# Editing a minibinder against a universal stress protein

Our target was a universal stress protein from Cellvibrionaceae.

Target sequence: MSRYNTLLVALDLTQDSAQVLSGASKLVTTSSHLHLVHVAEHPVTALGSGTGRNHRHGELQVRQELFPRLQAYADGMVLPPDHLHILFGDAPQEITYLAGKLGADVIVTGSHGEKGLKRLLGTTATDILHQAACDVLIVRIHEPAQGTT

Starting binder: SKIEALEKKYEKGLKRAVKAMLKEAGASEEEREEKLEKFEEKFEKVVENFEGNGKDELDELLNIMYAEYGKFPEEMIEEIADLLEEYFKALKAQ

In silico complex, binder last:
């Protein structure tokens, strides 16, 4: 029986991320097959700064802020430390590139991002599907109940 | 070779910076040696697979450092990132 051995789970670090990770977890017998990735925008790419040197410093600050949030999703799992990834750039490109480097069997992503229409497949998921060389599993994101109890 | 000379040049600075970071995080001497050895193994593998401009390799090593060691003082991370960036720039120029 064939199983996925290396799964790359793309998380946007919103409340939707738990649904995506839950979907990926159903595909494995052990969490050690999972890799978690978040792709952030480069902090200065939108500004057209006069100095390019500041890109690394901005990335370090963002990485320090985001890594604990990514690790929190791994709490309660047995994930190797090198299975947690913060990358910077265009999310579909970075995700599909990482999947290739890892030899991932499947990329798991949500149906839409934090601002996407809940009935439509988001542009990130669509672009991953077009660019990926492996299977893509799209987890349907259900909107949380308002005024959660 | 020139690659070995570059590795030796930056290895000392990297080892010292990583050890200082581990000590600041409260690691015992035995933990520091074990984690430094694991960092060196990952560093060697990343260098062996060096393919381009060094950015992917830098990001990978920084991710490993955050995964293994948690949050650190910004100045310590910047020192290590500076050493790694200088190393990969020098390696690319070879």
């Amino acid at each position: 029986m064939s199983r996925y051995n290396t799964l790359l789970v793309a998380l946007d670090l919103t409340q939707d991320s738990a649904q995506v990770l839950s979907g990926a977890s159903k595909l494995v017998t052990t969490s050690s097959h999972l890799h978690l990735v978040h792709v952030a925008e480069h902090p200065v790419t939108a500004l057209g700064s006069g100095t390019g040197r500041n890109h690394r410093h901005g990335e370090l600050q963002v990485r320090q802020e985001l890594f604990p949030r990514l690790q929190a999703y791994a709490d309660g799992m047995v994930l190797p430390p090198d299975h947690l990834h913060i990358l910077f750039g265009d999310a579909p490109q970075e995700i599909t590139y990482l999947a290739g480097k890892l030899g991932a069997d499947v990329i798991v992503t949500g149906s839409h991002g934090e601002k996407g229409l809940k009935r439509l497949l988001g542009t990130t998921a669509t672009d991953i599907l077009h660019q990926a060389a492996c299977d893509v599993l799209i987890v349907r994101i259900h909107e949380p109940a308002q005024g959660t109890t | 070779s020139k690659i070995e000379a570059l590795e030796k040049k930056y290895e000392k600075g990297l080892k010292r910076a990583v050890k200082a970071m581990l000590k600041e995080a409260g690691a015992s001497e035995e933990e520091r040696e074990e984690k430094l050895e694991k960092f060196e193994e990952k560093f060697e593998k990343v260098v062996e697979n060096f393919e381009g401009n060094g950015k992917d390799e830098l990001d990978e090593l920084l991710n490993i450092m955050y995964a293994e060691y948690g949050k650190f003082p910004e100045e310590m991370i910047e020192e290590i990132a500076d050493l790694l960036e200088e190393y990969f720039k020098a390696l690319k120029a070879q």

Every structure here was computed, and every outcome came from comparing predicted interfaces, with nothing measured.

## 1. K55T and D82Y

Engineered into the starting binder, our first reference, K55T and D82Y loosened predicted binding. The binder's K55 had formed a salt bridge with target E59, and its D82 another with target R56. Both edits removed a charge, which may explain the loss, but the mutant could not be placed reliably on the target. We kept the reference.

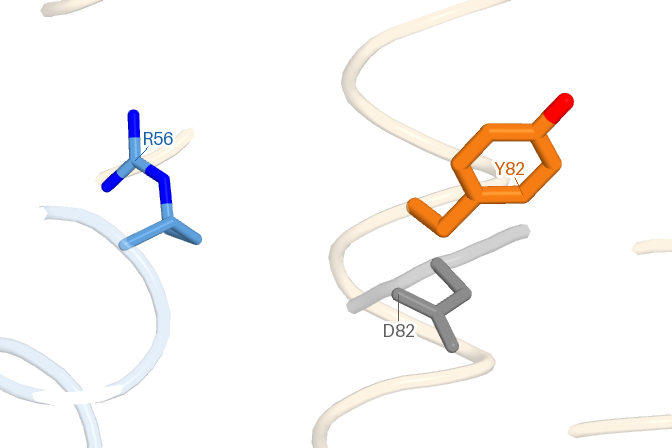
Here is D82Y, with the old side chain in gray, the new one in orange and target R56 in blue. Each close-up shows one of several predicted models, with close polar atoms joined by dashes; the text goes by what most predictions agree on, which may be fewer bonds.

## 2. Y66F and A81R

Following Y66F and A81R, the binder was predicted to hold less tightly, so neither edit stayed. Y66 had rested against target R63, Q64 and F67, and A81 against target R56 and L60. The new contacts were uncertain, although an arginine beside R56 could bring both crowding and repulsion.

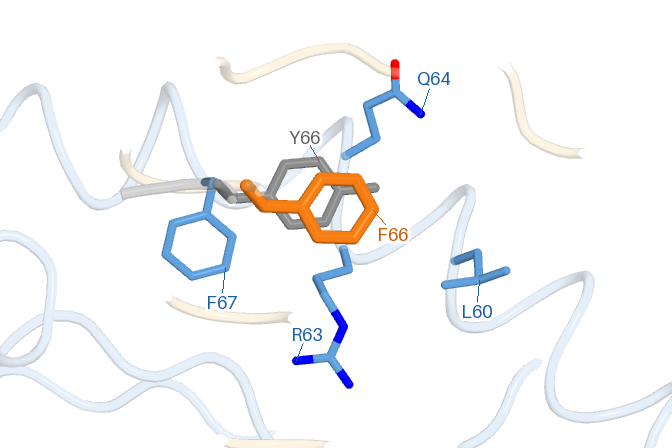
We see Y66F with target L60, R63, Q64 and F67.

## 3. E51R and E74D

For E51R with E74D, the prediction was essentially no effect, and the reference stood. Loop position 51 lost a glancing contact with target Y97, while the shorter D74 gave up a hydrogen bond to target Q61. Elsewhere, salt bridges to target D82 and E59 disappeared, but binder K71 and F72 engaged target Q64, perhaps compensating.

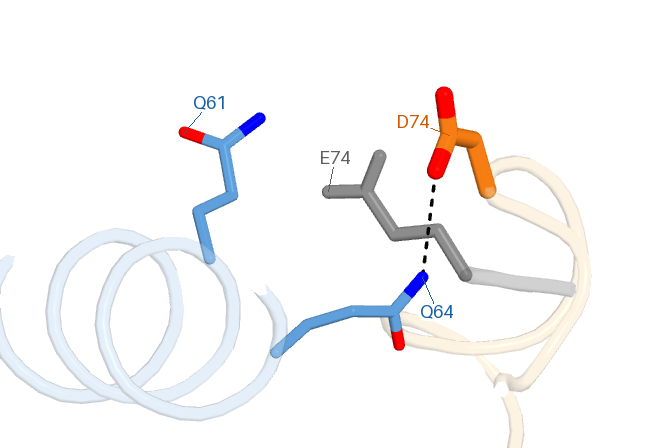
This view shows E74D with target Q61 and Q64.

## 4. E51S and L62Y

Introducing E51S and L62Y into the reference weakened modelled binding, and both were dropped. E51 had only brushed target Y97, whereas L62, on helix 3, had nestled against target L60 and R63. A bulkier, more polar tyrosine may fit poorly there, though we had no dependable pose to check.

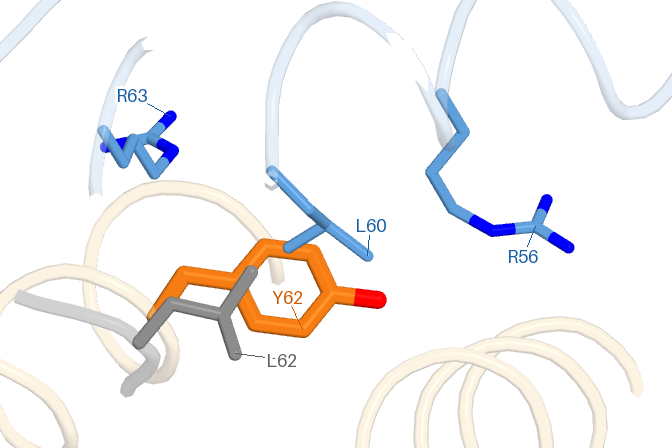
L62Y appears with target R56, L60 and R63.

## 5. N63E and I77N

After N63E and I77N, the binder was expected to bind less tightly, and we kept neither. N63 had hydrogen-bonded to target R63 and the backbone of I86, while binder I77 lay against target L60. The mutant's placement was unresolved. Glutamate lacks asparagine's hydrogen-bond donor, and asparagine is a poor partner for leucine, so either edit could have hurt.

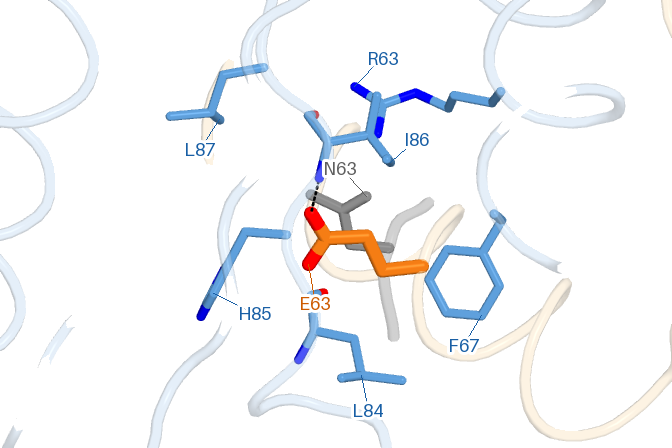
Here is N63E with target R63, F67, L84, H85, I86 and L87.

## 6. F72A

F72A came out neutral in the prediction and was not carried forward. Phenylalanine and alanine alike only grazed target Q64, suggesting that this loop's ring contributed little. Nearby, binder Y66 gained contact with target L60, and binder N63 lost contact with target F67.

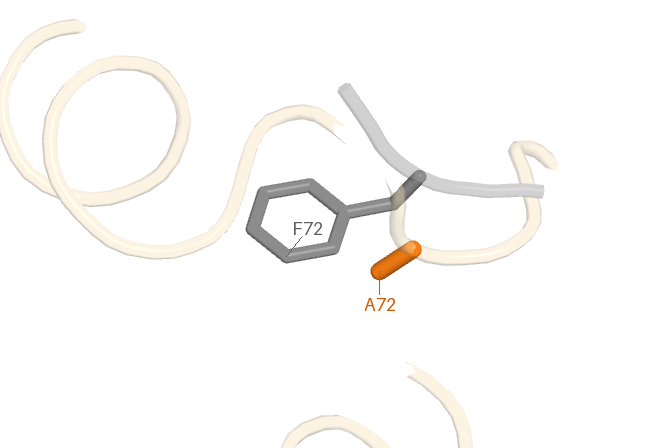
F72A is shown with no target residue close enough to draw.

## 7. F72V and A81M

Built into the reference, F72V and A81M loosened predicted binding and were discarded. No trustworthy pose emerged. F72 had scarcely reached target Q64, but A81 had sat against target R56 and L60, where methionine may have lacked room. We could not separate the two effects.

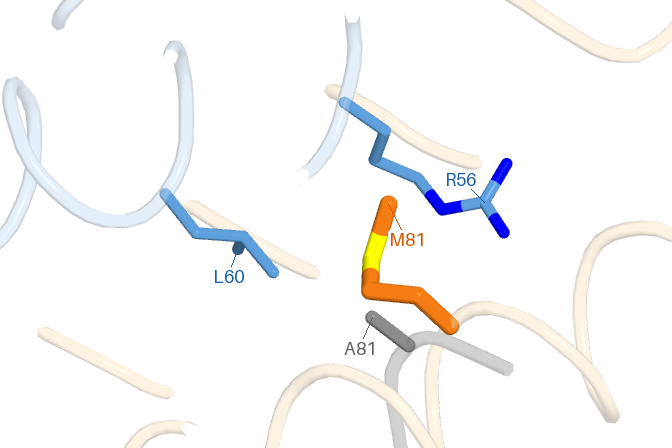
We see A81M with target R56 and L60.

## 8. Y66F and K71A

Following Y66F and K71A, the binder was predicted to bind more tightly, and this mutant became the reference. F66 kept the tyrosine's contacts with target R63, Q64 and F67 and added L60, plausibly because a ring without a hydroxyl suited that greasy patch. Position 71 still only skimmed target Q64. Meanwhile, binder A67 reached target L84, and the backbone of binder F72 hydrogen-bonded to target Q64.

Neither edit can take sole credit. But recall that mutant 2 also carried Y66F, which makes A81R the likelier culprit there.

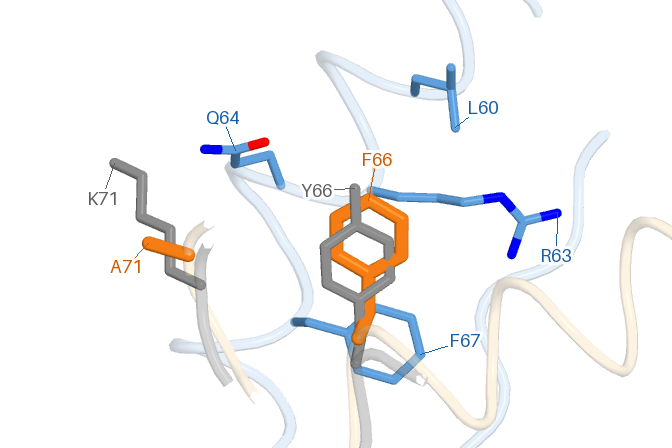
Y66F and K71A appear with target L60, R63, Q64 and F67.

## 9. E60V and F72N

For E60V with F72N, the computed verdict was strongly unfavorable, so the reference stayed. E60 had made only marginal contact with target K101, and F72 had bonded to target Q64 through its backbone, which asparagine could also do. With no reliable structure for the mutant, the contacts left this large loss unexplained.

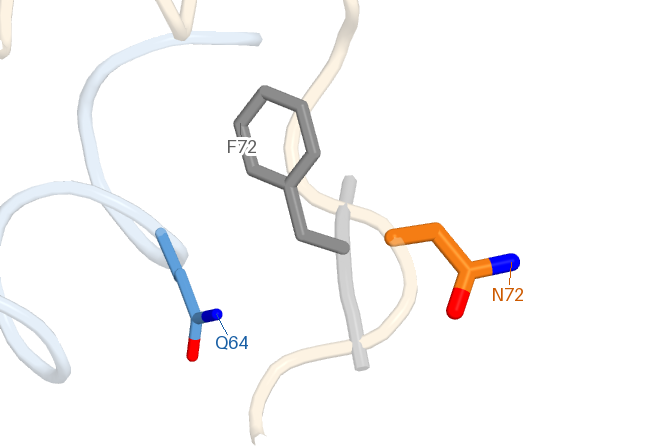
This view shows F72N with target Q64.

## 10. D56N and E78D

Added to the reference, D56N and E78D roughly preserved predicted binding and were not retained. N56 still leaned on target Y97 but lost the hydrogen bond. D78 kept a hydrogen bond to target H57, left L60 and switched its salt bridge from R56 to R53. Having both arginines nearby apparently let the target accommodate either acid.

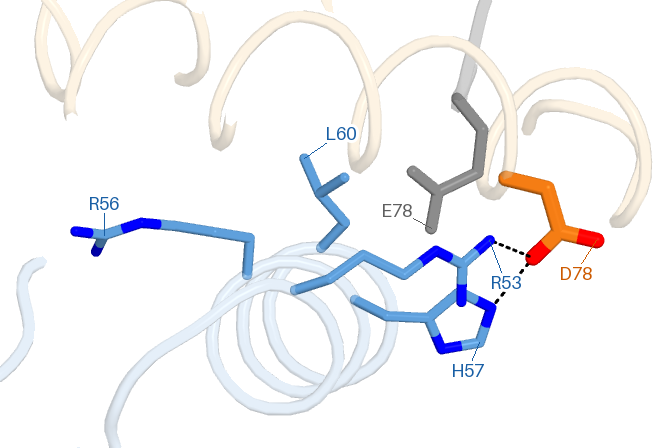
Here is E78D with target R53, R56, H57 and L60.

## 11. F66L and A81M

With F66L and A81M, the binder was expected to hold less tightly, and both were set aside. F66 had spanned target L60, R63, Q64 and F67, while A81 touched target R56. The new arrangement was uncertain. Leucine may have covered the patch less well, but notice that a larger residue at 81 had again accompanied a loss.

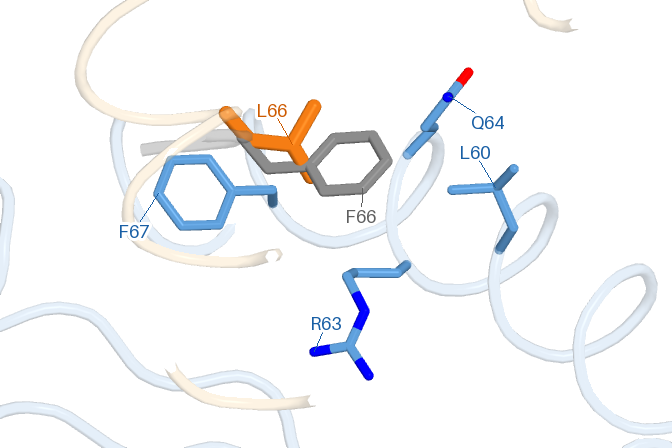
We see F66L with target L60, R63, Q64 and F67.

## 12. K9F

K9F was strongly favorable in the prediction and gave us a new reference. Yet neither lysine nor phenylalanine at this helix 1 position made lasting contact with the target. Over on helix 4, E74 gained a hydrogen bond to target Q61, and E78 gained a salt bridge and a backbone hydrogen bond with target R53. Both stopped packing against target H57, and binder K55 lost its bridge to target E59. Phenylalanine may have altered how the binder's helices settled together, but that is only an inference.

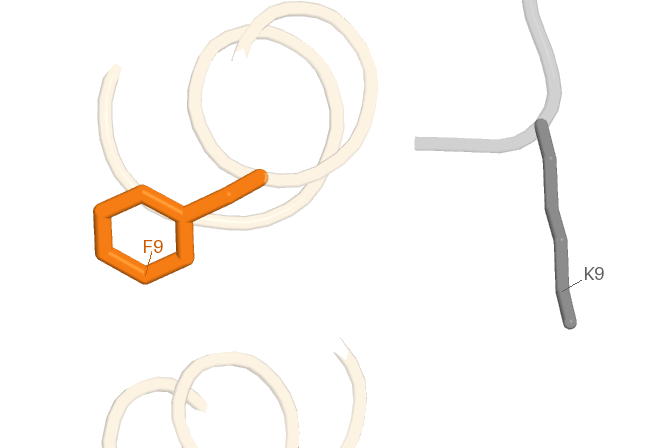
K9F is shown with the old binder laid onto the new pose and no target residue near enough to draw.

## 13. E78N

Placed in the reference, E78N left modelled binding about the same, so glutamate stayed. Asparagine exchanged the salt bridge with target R53 for a hydrogen bond and still bonded to target H57. Binder E85 also shifted from target R53 to N54. A charge at 78 therefore seemed dispensable.

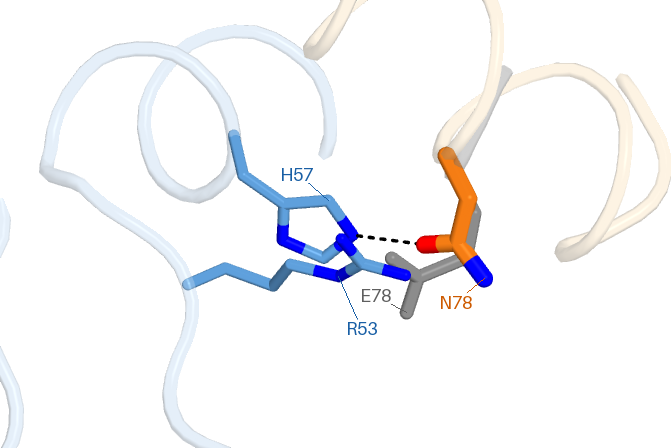
E78N appears with target R53 and H57.

## 14. N63M and F72D

Following N63M and F72D, the binder was predicted to bind far less tightly, and neither edit survived. No credible pose was found. Methionine could not reproduce the side-chain hydrogen bonding of N63, which had engaged target R63 and the I86 backbone. Aspartate might also have disturbed the loop whose backbone met target Q64.

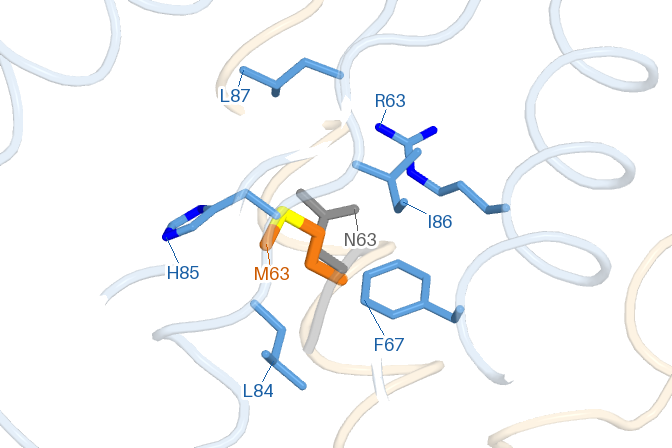
Here is N63M, laid onto the earlier design's pose, with target R63, F67, L84, H85, I86 and L87.

## 15. N53D and Y69F

For N53D with Y69F, the prediction was favorable, and both entered the reference. Neither binder position, 53 in a loop or 69 on helix 3, held a steady target contact before or after. Binder E78 actually lost its bonds to target R53 and H57, so the contacts did not explain the gain.

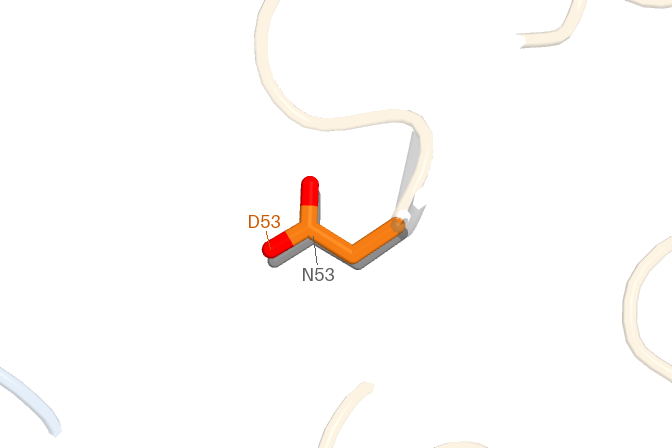
We see N53D, with no target residue close enough to include.

## 16. A71E and F72V

Engineered into the reference, A71E and F72V greatly loosened predicted binding and were rejected. Locally, little changed: position 71 still brushed target Q64, and V72 kept the backbone bond to it. Farther away, binder L62, I80 and A81 lost their packing against target R63, L60 and H57, respectively, although binder E78 gained contacts. The loop edits may have shifted how both helices sat.

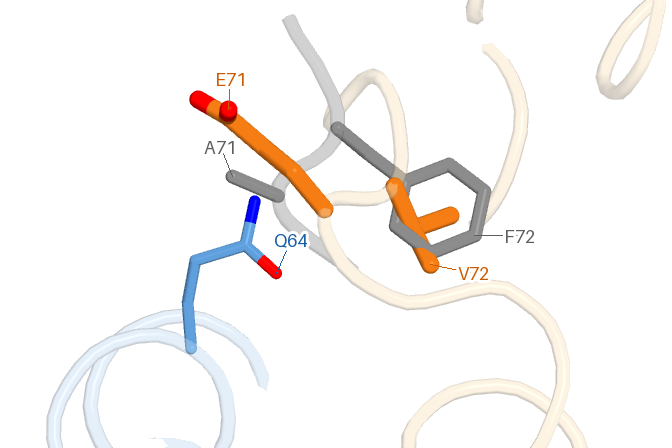
This view shows F72V and A71E with target Q64.

## What this target wants

The best design was mutant 15, carrying K9F, N53D, Y66F, Y69F and K71A. It was predicted to bind far better than the start, with a confidently modelled interface.

Final binder: SKIEALEKFYEKGLKRAVKAMLKEAGASEEEREEKLEKFEEKFEKVVENFEGDGKDELDELLNIMFAEFGAFPEEMIEEIADLLEEYFKALKAQ

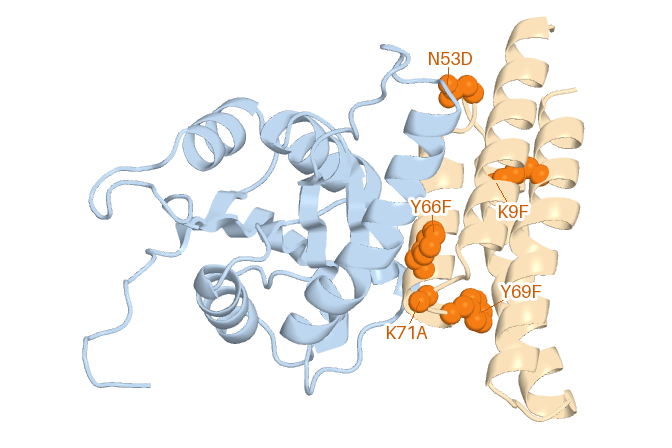
The whole final complex shows the target in pale blue, the binder in pale orange and the side chains changed from the start as orange spheres.

So what did the predictions favor? At the center, they favored hydrophobic side chains from helices 3 and 4 around target L60: L62, I77, I80 and the ring of F66, which also reached target F67. Beside these, the amide of binder N63 suited target R63 and the I86 backbone. Around the edge, binder acids D56, D59, E74 and D82 met target Y97, R63, Q61 and R53, respectively, and binder K42 paired with target D82. Position 78 tolerated shorter polar residues. Away from the interface, the predictions favored phenylalanine at 9, and D53 together with F69.

They argued against enlarging A81 or L62, replacing N63, making I77 polar, or losing the ring at 66. Position 72 accepted alanine, but every mutant with valine, asparagine or aspartate there fared worse. All these warnings came from paired edits, so the blame on any single residue remains tentative.